The binder covers a mostly helical surface of ribonuclease VapC from Methylobacteriaceae, where nonpolar side chains lie among arginines and short loops. It is a 70-residue minibinder with two helices and a looping tail.

Target sequence: MTGLLFFDTNLLIYAMDPRDPTRRAASMALIGQARTLRRLVVSPQILNECYRVLVHRLRLADAPSAARYLSAFHGACTAPLDVDTHRSAIELEARHGLSWWDSLAVASALQARCDHFVSEDLNDGQAIEALTVVNPFTWNARARLALI

Starting binder: SPSLRELAKFLFDLFLSFLESLDAVQALAASSSDEDEVEESRASLYKKFDEELEEFDAENADALDDDDDF

The two are predicted to dock like this:
């Protein structure tokens, strides 16, 4: 009934961004719910991108604080990022026209056998191979993800 | 007034504490303890977390340059 949910980088960032309370609260709730059900999945790419954004781009955290935050997601970092991921991403980019970094994240999610790709940046409802994209900030996202 | 970094640090501490507490309740549930106790613990965590977030938002509404960040 309930499959694995791959979370895009922005969900981890929004959870820490005081400037958007609505997206922050939604992201915090989704992370907590998916984690409790053991359905939360990220890849090393997501962790690395989140570190870069928090520490270097937005400067919301120093390196030790970002490391502490991201370590909470190490147990969820079960999607691979290896040579097979890289090869799959090239094929996905060609087949689906995604950006390179989105193609790489999607490849990781597919290798981990995720059912959903939780992302604001891709088209809501889009089917990419076995993945369905859900924009987490749509009114019915929790129902579609079988979260409450 | 607090900076964005200071506000973010508070959110870090609050959210990490919440996630750690959720993990502890999850561990209790896995040991086959009293189901009502587990549910009461989880509900209490969510209630406390929501109250702290509401307080944070109320205290810092002005510090975020009035609103219209989005």

Every structure and binding outcome here is computed, and none is measured. Each variant is compared with the parent, the best design so far. All swaps are in the binder, and they come in groups, so the role of any one is an inference.

Would Leu11Val, Phe15Tyr and Phe56Leu help or hurt the interaction with the target?

Result: They are predicted to hurt. In the binder's first helix, Phe15 fills a nonpolar patch of target Ala15, Met16, Met28, Ile31 and Tyr69. Tyrosine hydrogen-bonds to the Met28 backbone but gives up Ala15 and Ile31, perhaps a poor trade. Binder positions 11 and 56 both lose target Pro18.

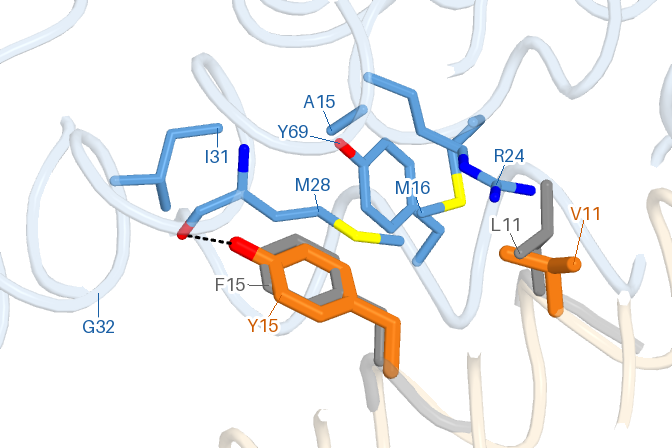
Phe15Tyr and Leu11Val near target Ala15, Met16, Met28 and Ile31, with old side chains gray, new ones orange and target residues blue. These views use one predicted model apiece and draw its polar contacts as dashes; some don't hold up in repeat predictions, and the text doesn't count them.

Verdict on Phe15Met, Leu22Gln and Phe70Trp?

Result: Highly detrimental, by prediction. Flexible methionine loses target Ala15 and Tyr69, suggesting that this patch prefers a broad ring. Binder Gln22 adds hydrogen bonds to target Gly32, Arg35 and Thr36, without rescuing the variant. Tail position 70 has no lasting contact either way.

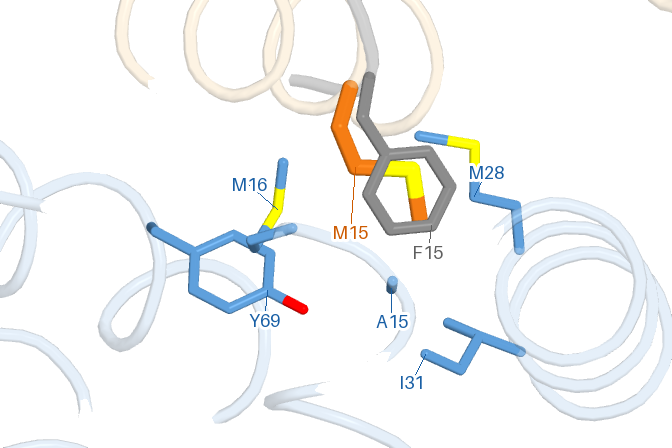
Phe15Met among target Ala15, Met16, Met28, Ile31 and Tyr69.

Do Leu4Asp, Arg5Ala and Asp13Ser help or hurt?

Result: Neither, in the model. Near the start of the first helix, Asp4 trades contact with target Leu60 for a salt bridge to Arg19, while Ala5 loses a hydrogen bond to the target's Arg59 backbone. These changes may offset each other. Binder Asp13 only grazes target Arg68, so serine gives up little.

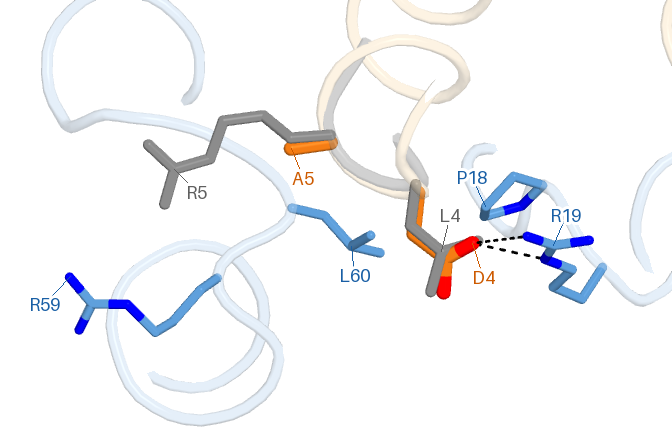
Leu4Asp and Arg5Ala beside target Pro18, Arg19, Arg59 and Leu60.

Would Phe12Ile, Glu35Leu and Arg42Phe help or hurt the interaction?

Result: They are predicted to help greatly, and this variant becomes the parent. Ile12 keeps target Met16 and Tyr69 while releasing Ala61 and Ser65. In the second helix, Phe42 rests against target Thr36, which arginine only brushes; removing a positive charge near target Arg35 may also help. Binder position 35 stays off the interface. Elsewhere, binder Tyr46 gains a hydrogen bond to the target's Gln33 backbone, and binder Asp57 reaches target Pro21.

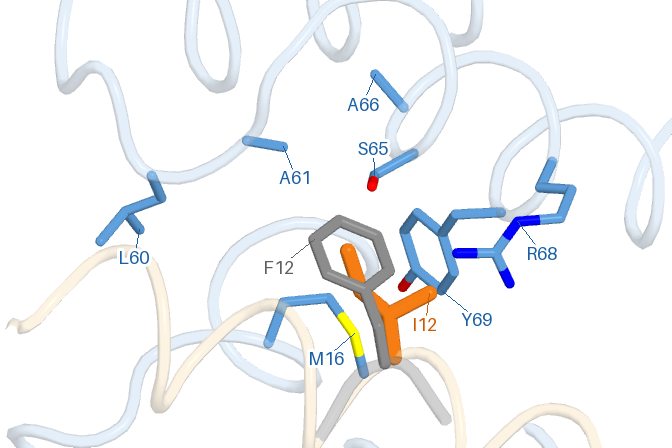
Phe12Ile beside target Met16, Ala61, Ser65 and Tyr69.

Verdict on Arg5Lys, Glu54Lys and Asp68Asn?

Result: Neutral in the prediction, so the parent stays. Lys5 keeps the charge and replaces the hydrogen bond to target Arg59 with contacts to Leu60 and Ala61, apparently an even exchange. Binder positions 54 and 68 have little or no contact to lose.

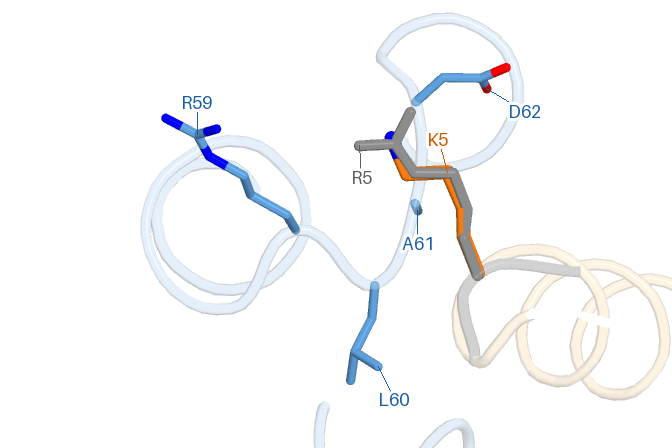
Arg5Lys near target Arg59, Leu60 and Ala61.

Do Leu22Gln, Asp23Gly and Phe42Ala help or hurt?

Result: They hurt badly in the model. Gly23 removes the salt bridge to target Arg35 and may loosen the first helix. Ala42 cannot reach target Thr36, and binder Tyr46 loses its hydrogen bond. Gln22 again forms hydrogen bonds, to target Gly32 and Thr36, which seem unable to compensate.

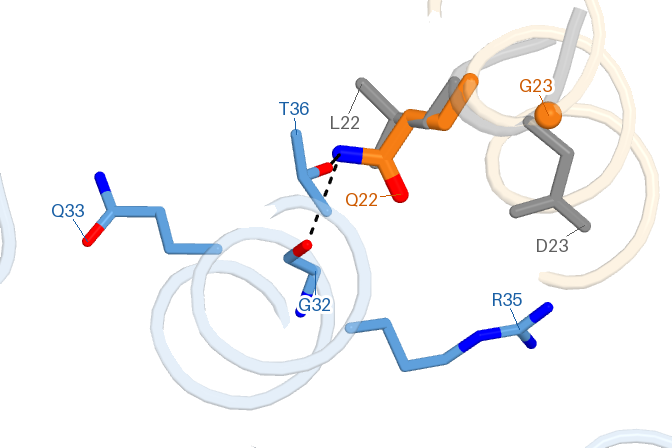
Leu22Gln and Asp23Gly beside target Gly32, Gln33, Arg35 and Thr36.

Would Asp23Leu, Gln26Ser and Phe70Leu help or hurt the interaction?

Result: They are expected to hurt. Leucine favors helices but cannot pair with target Arg35, which points to charge as the useful feature of binder Asp23. In the tail, Leu70 gives up most of phenylalanine's contact with target Arg19 and Leu58. Binder position 26 merely skims target Thr36 in both designs.

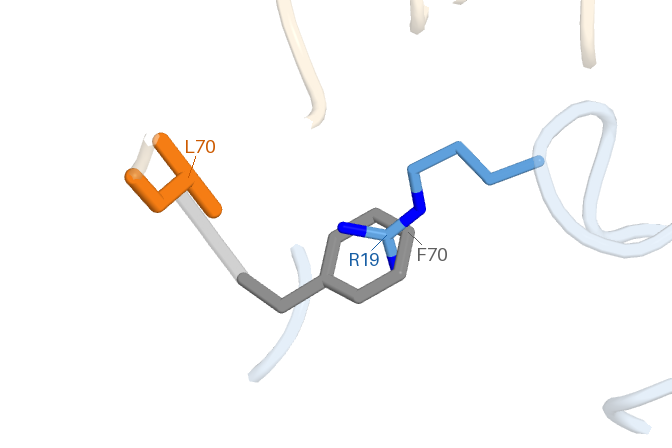
Phe70Leu near target Arg19, with the old binder laid onto the new pose.

Verdict on Ala8Leu, Lys9Tyr and Leu19Tyr?

Result: Strongly detrimental, as modelled. All three add contacts: Leu8 reaches target Met16 and Ala61, Tyr9 hydrogen-bonds to target Asp62, and Tyr19 bonds to the target backbone at Met28 and Gly32. Yet binder Phe15 loses target Ile31, and binder Leu16 loses target Tyr69. The extra bulk may unseat the first helix.

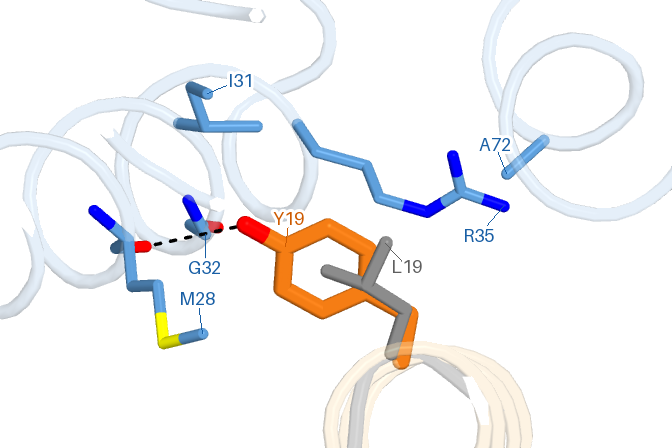
Leu19Tyr among target Met28, Ile31, Gly32 and Arg35.

Do Leu11Pro, Gln26Val and Leu64Lys help or hurt?

Result: The prediction is that they hurt severely. Proline lacks the backbone hydrogen a helix needs and probably distorts this one, since binder Ala8, Ile12 and Phe15 all shed contacts. Both Pro11 and the tail's Lys64 lose target Pro18, while Val26 picks up target Thr36.

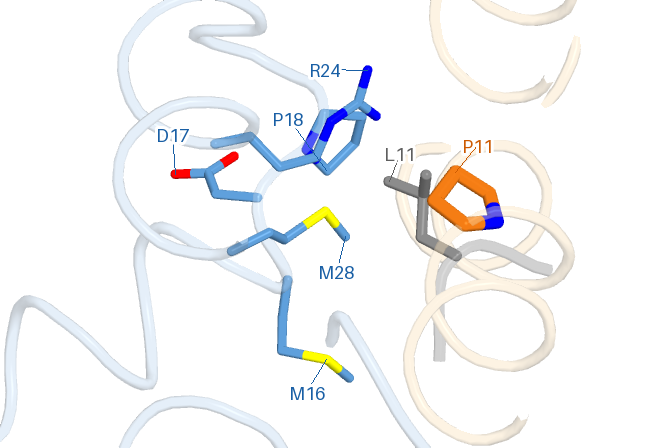
Leu11Pro near target Met16, Pro18, Arg24 and Met28.

Would Ala8Arg, Phe15Ala and Leu19Gln help or hurt the interaction?

Result: They are predicted to hurt greatly. The model finds no reliable placement for this binder, so its contacts cannot be read. Losing the central ring at binder position 15 is a plausible cause, though the other swaps also put polar groups on the helix's nonpolar face.

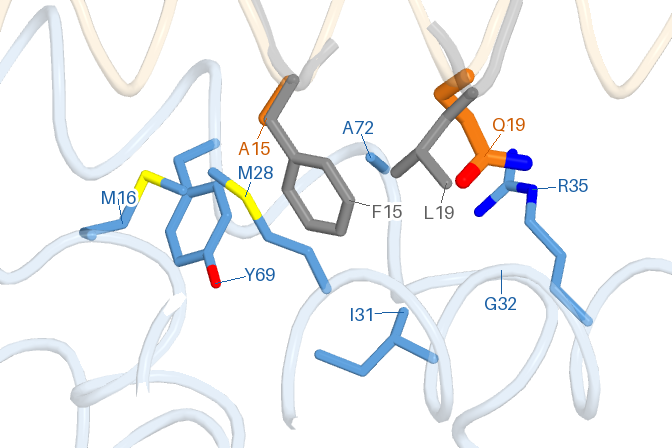
Phe15Ala and Leu19Gln near target Met16, Met28, Ile31, Arg35 and Tyr69, with the variant laid onto the earlier design's pose.

Verdict on Ala8Ser, Phe49Pro and Asp57Asn?

Result: Very detrimental, by computation. Ser8 hydrogen-bonds to the target backbone at Met16 and Leu60, but the second helix suffers. Pro49 still meets target Met28 yet may kink the helix, as binder Leu53 loses that same partner. Uncharged Asn57 drops both target Pro21 and the salt bridge to Arg24.

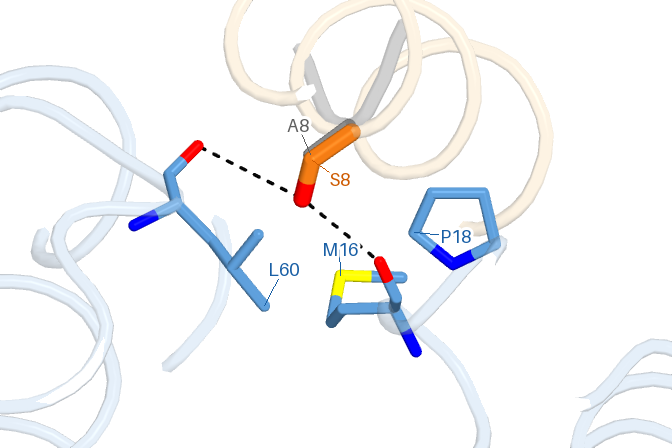
Ala8Ser beside target Met16, Pro18 and Leu60.

Do Leu11Glu, Leu64Ile and Asp68Gln help or hurt?

Result: Neither, as predicted, and the parent stays. Glu11 leaves target Pro18, lays its carbon stem against Met16 and Met28, and forms a salt bridge with Arg24, which may make the charge tolerable. In the tail, Ile64 and Gln68 gain target Arg19, while binder Leu7 and Ala8 lose target Pro18.

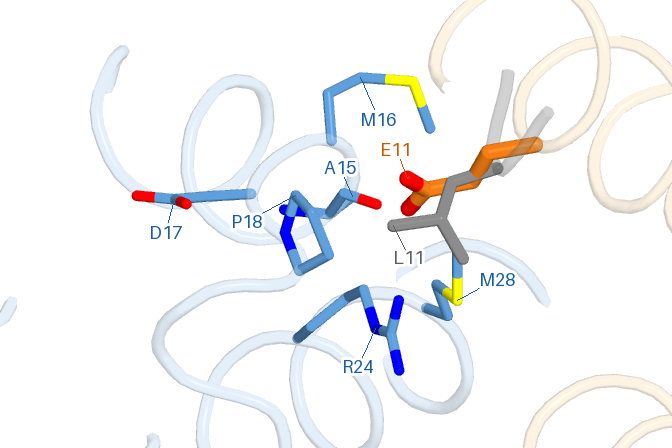
Leu11Glu among target Met16, Pro18, Arg24 and Met28.

Would Arg5Gln, Leu19Tyr and Phe42Tyr help or hurt the interaction?

Result: They hurt, according to the model. Gln5 keeps the hydrogen bond to target Arg59, and Tyr42 keeps target Thr36. Tyr19 spreads onto target Ile31 and Gly32 while binder Phe15 loses target Met16. Again, a ring at position 19 may displace the helix.

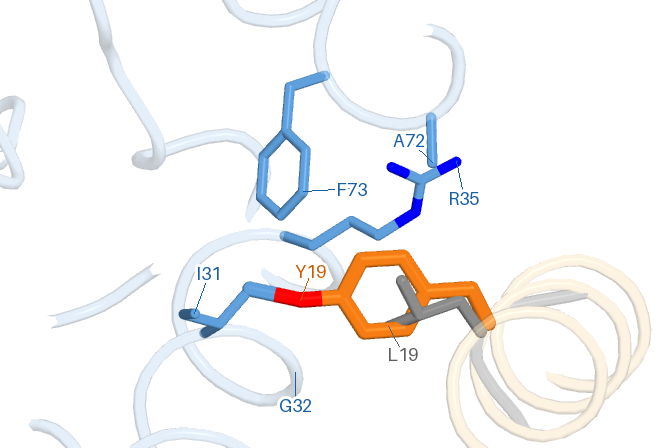
Leu19Tyr near target Ile31, Gly32 and Arg35.

Verdict on Lys9Gly, Ile12Val and Asp23Asn?

Result: Detrimental, by prediction. Val12 retains target Met16 and Tyr69. Gly9 forfeits only faint contacts but may destabilize the helix. Asn23 resembles aspartate without the charge and loses the salt bridge to target Arg35, further suggesting that this pairing matters.

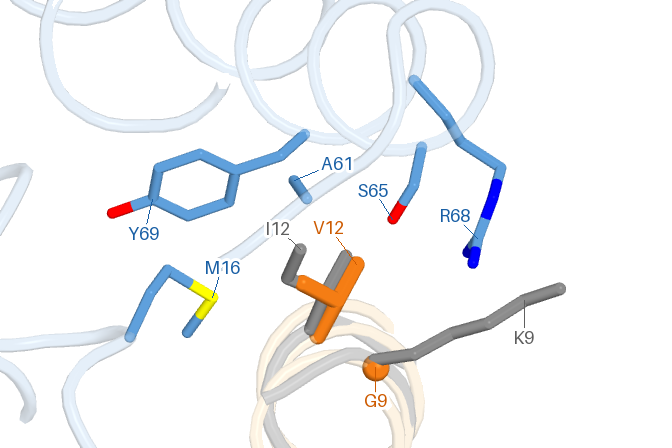
Ile12Val and Lys9Gly near target Met16, Ser65, Arg68 and Tyr69.

Do Lys9Leu, Phe42Val and Asp57Glu help or hurt?

Result: They are expected to hurt badly. Val42, like alanine, falls short of target Thr36. The longer Glu57 keeps the salt bridge to target Arg24 but loses Pro21, so shape may matter alongside charge. Leu9, like lysine, only grazes target Ser65 and Arg68.

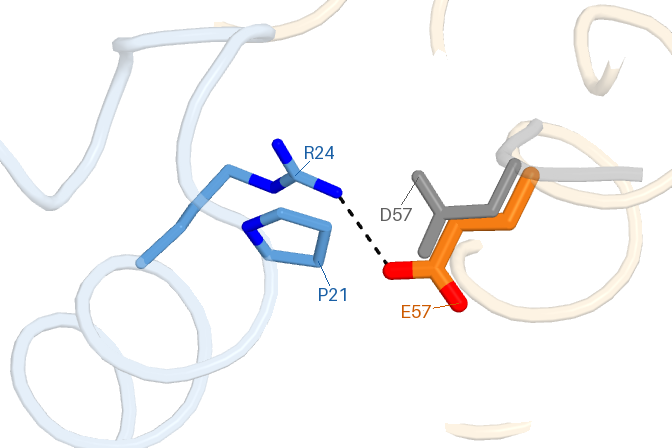
Asp57Glu beside target Pro21 and Arg24.

Would Leu11Ala, Leu22Ala and Phe70His help or hurt the interaction?

Result: They hurt greatly in the prediction. Ala11 loses target Pro18 and only brushes Arg24, Ala22 no longer covers target Gly32, and His70 leaves target Arg19 and Leu58. Thinner nonpolar packing at these separate sites probably adds up.

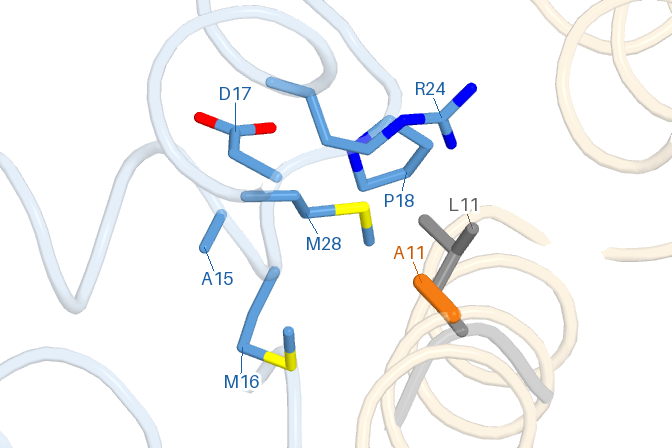
Leu11Ala near target Met16, Pro18, Arg24 and Met28.

Verdict on Arg5Lys, Leu11Val and Phe49Leu?

Result: Beneficial, as modelled, and this variant becomes the parent. Lys5 lies against target Arg59 and Leu60, and Val11 fits between target Met16 and Pro18. Leu49 keeps target Met28, and its smaller size may let the second helix settle: binder Tyr46 gains target Ala29, and binder Leu53 gains target Arg24. Val11 also appears in an earlier losing variant, so its value may depend on its neighbours.

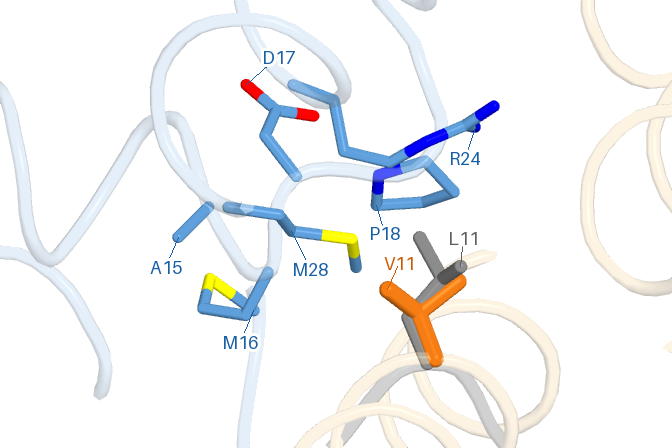
Leu11Val among target Met16, Pro18, Arg24 and Met28.

Do Ala8Arg, Asp57Asn and Leu64Phe help or hurt?

Result: They are predicted to hurt. Arg8 leaves target Pro18 for Leu60 and a hydrogen bond to the Arg59 backbone, and may crowd binder Leu4 and Lys5, which lose contacts. Asn57 reduces the salt bridge with target Arg24 to a hydrogen bond. Phe64 keeps target Pro18 but loses Arg19.

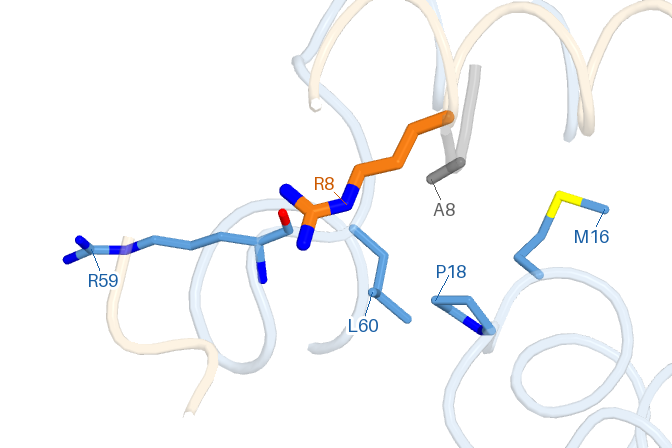
Ala8Arg near target Pro18, Arg59 and Leu60.

Would Ala8Met, Phe18Val and Leu19Ile help or hurt the interaction?

Result: They hurt severely in the model. Met8 adds target Met16 and Leu60, but binder Leu7 and Val11 lose target Pro18, again suggesting crowding. Val18 drops only light contacts, and Ile19 keeps target Arg35. The contacts leave the size of the loss unexplained, though both branched side chains may suit the helix less well.

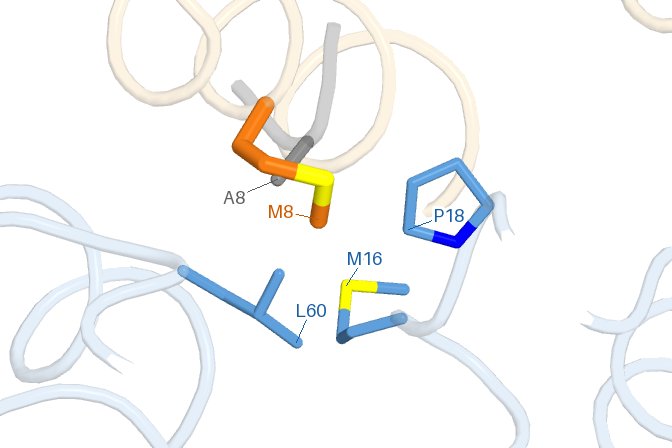
Ala8Met beside target Met16, Pro18 and Leu60.

The best design overall carries Phe12Ile, Glu35Leu and Arg42Phe, together with Arg5Lys, Leu11Val and Phe49Leu. It is predicted to bind far better than the start, with a confidently modelled interface.

Final binder: SPSLKELAKFVIDLFLSFLESLDAVQALAASSSDLDEVEESFASLYKKLDEELEEFDAENADALDDDDDF

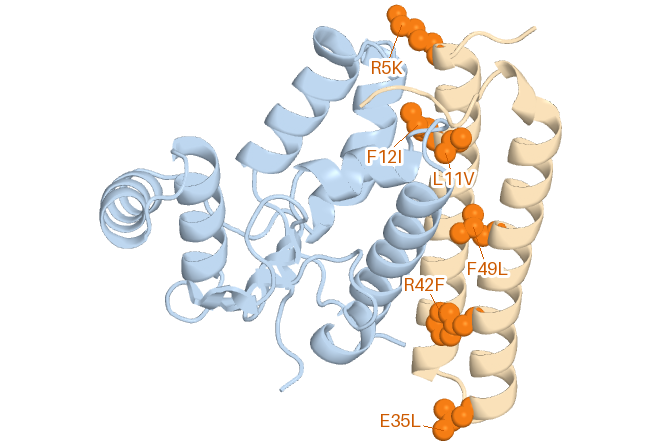
The final complex, with the target pale blue, the binder pale orange and side chains that differ from the start shown as orange spheres.

Although no swap is tested alone, the predictions favor a snug nonpolar face on the binder's first helix. Phe15 sits at its center, against target Ala15, Met28, Ile31 and Tyr69. Around it, they favor small alanine at 8, isoleucine at 12 and leucines at 19 and 22. Binder position 11 has valine in the best design, and also seems to accept leucine or a glutamate paired with target Arg24.

On the second helix, the predictions favor phenylalanine at 42 against target Thr36 and, in the best combination, leucine at 49 against target Met28. Binder Leu7, Phe56 and Leu64 help cover target Pro18. Aspartates at binder positions 23 and 57 flank the nonpolar face, pairing with target Arg35 and Arg24, while positions 4 and 5 appear more forgiving.

The predictions argue against neutralizing those aspartates, replacing Phe15, shrinking Phe42, adding bulk at 8 or 19, and placing proline or glycine in the helices. Extra hydrogen bonds seem to offer little when the surrounding packing is lost.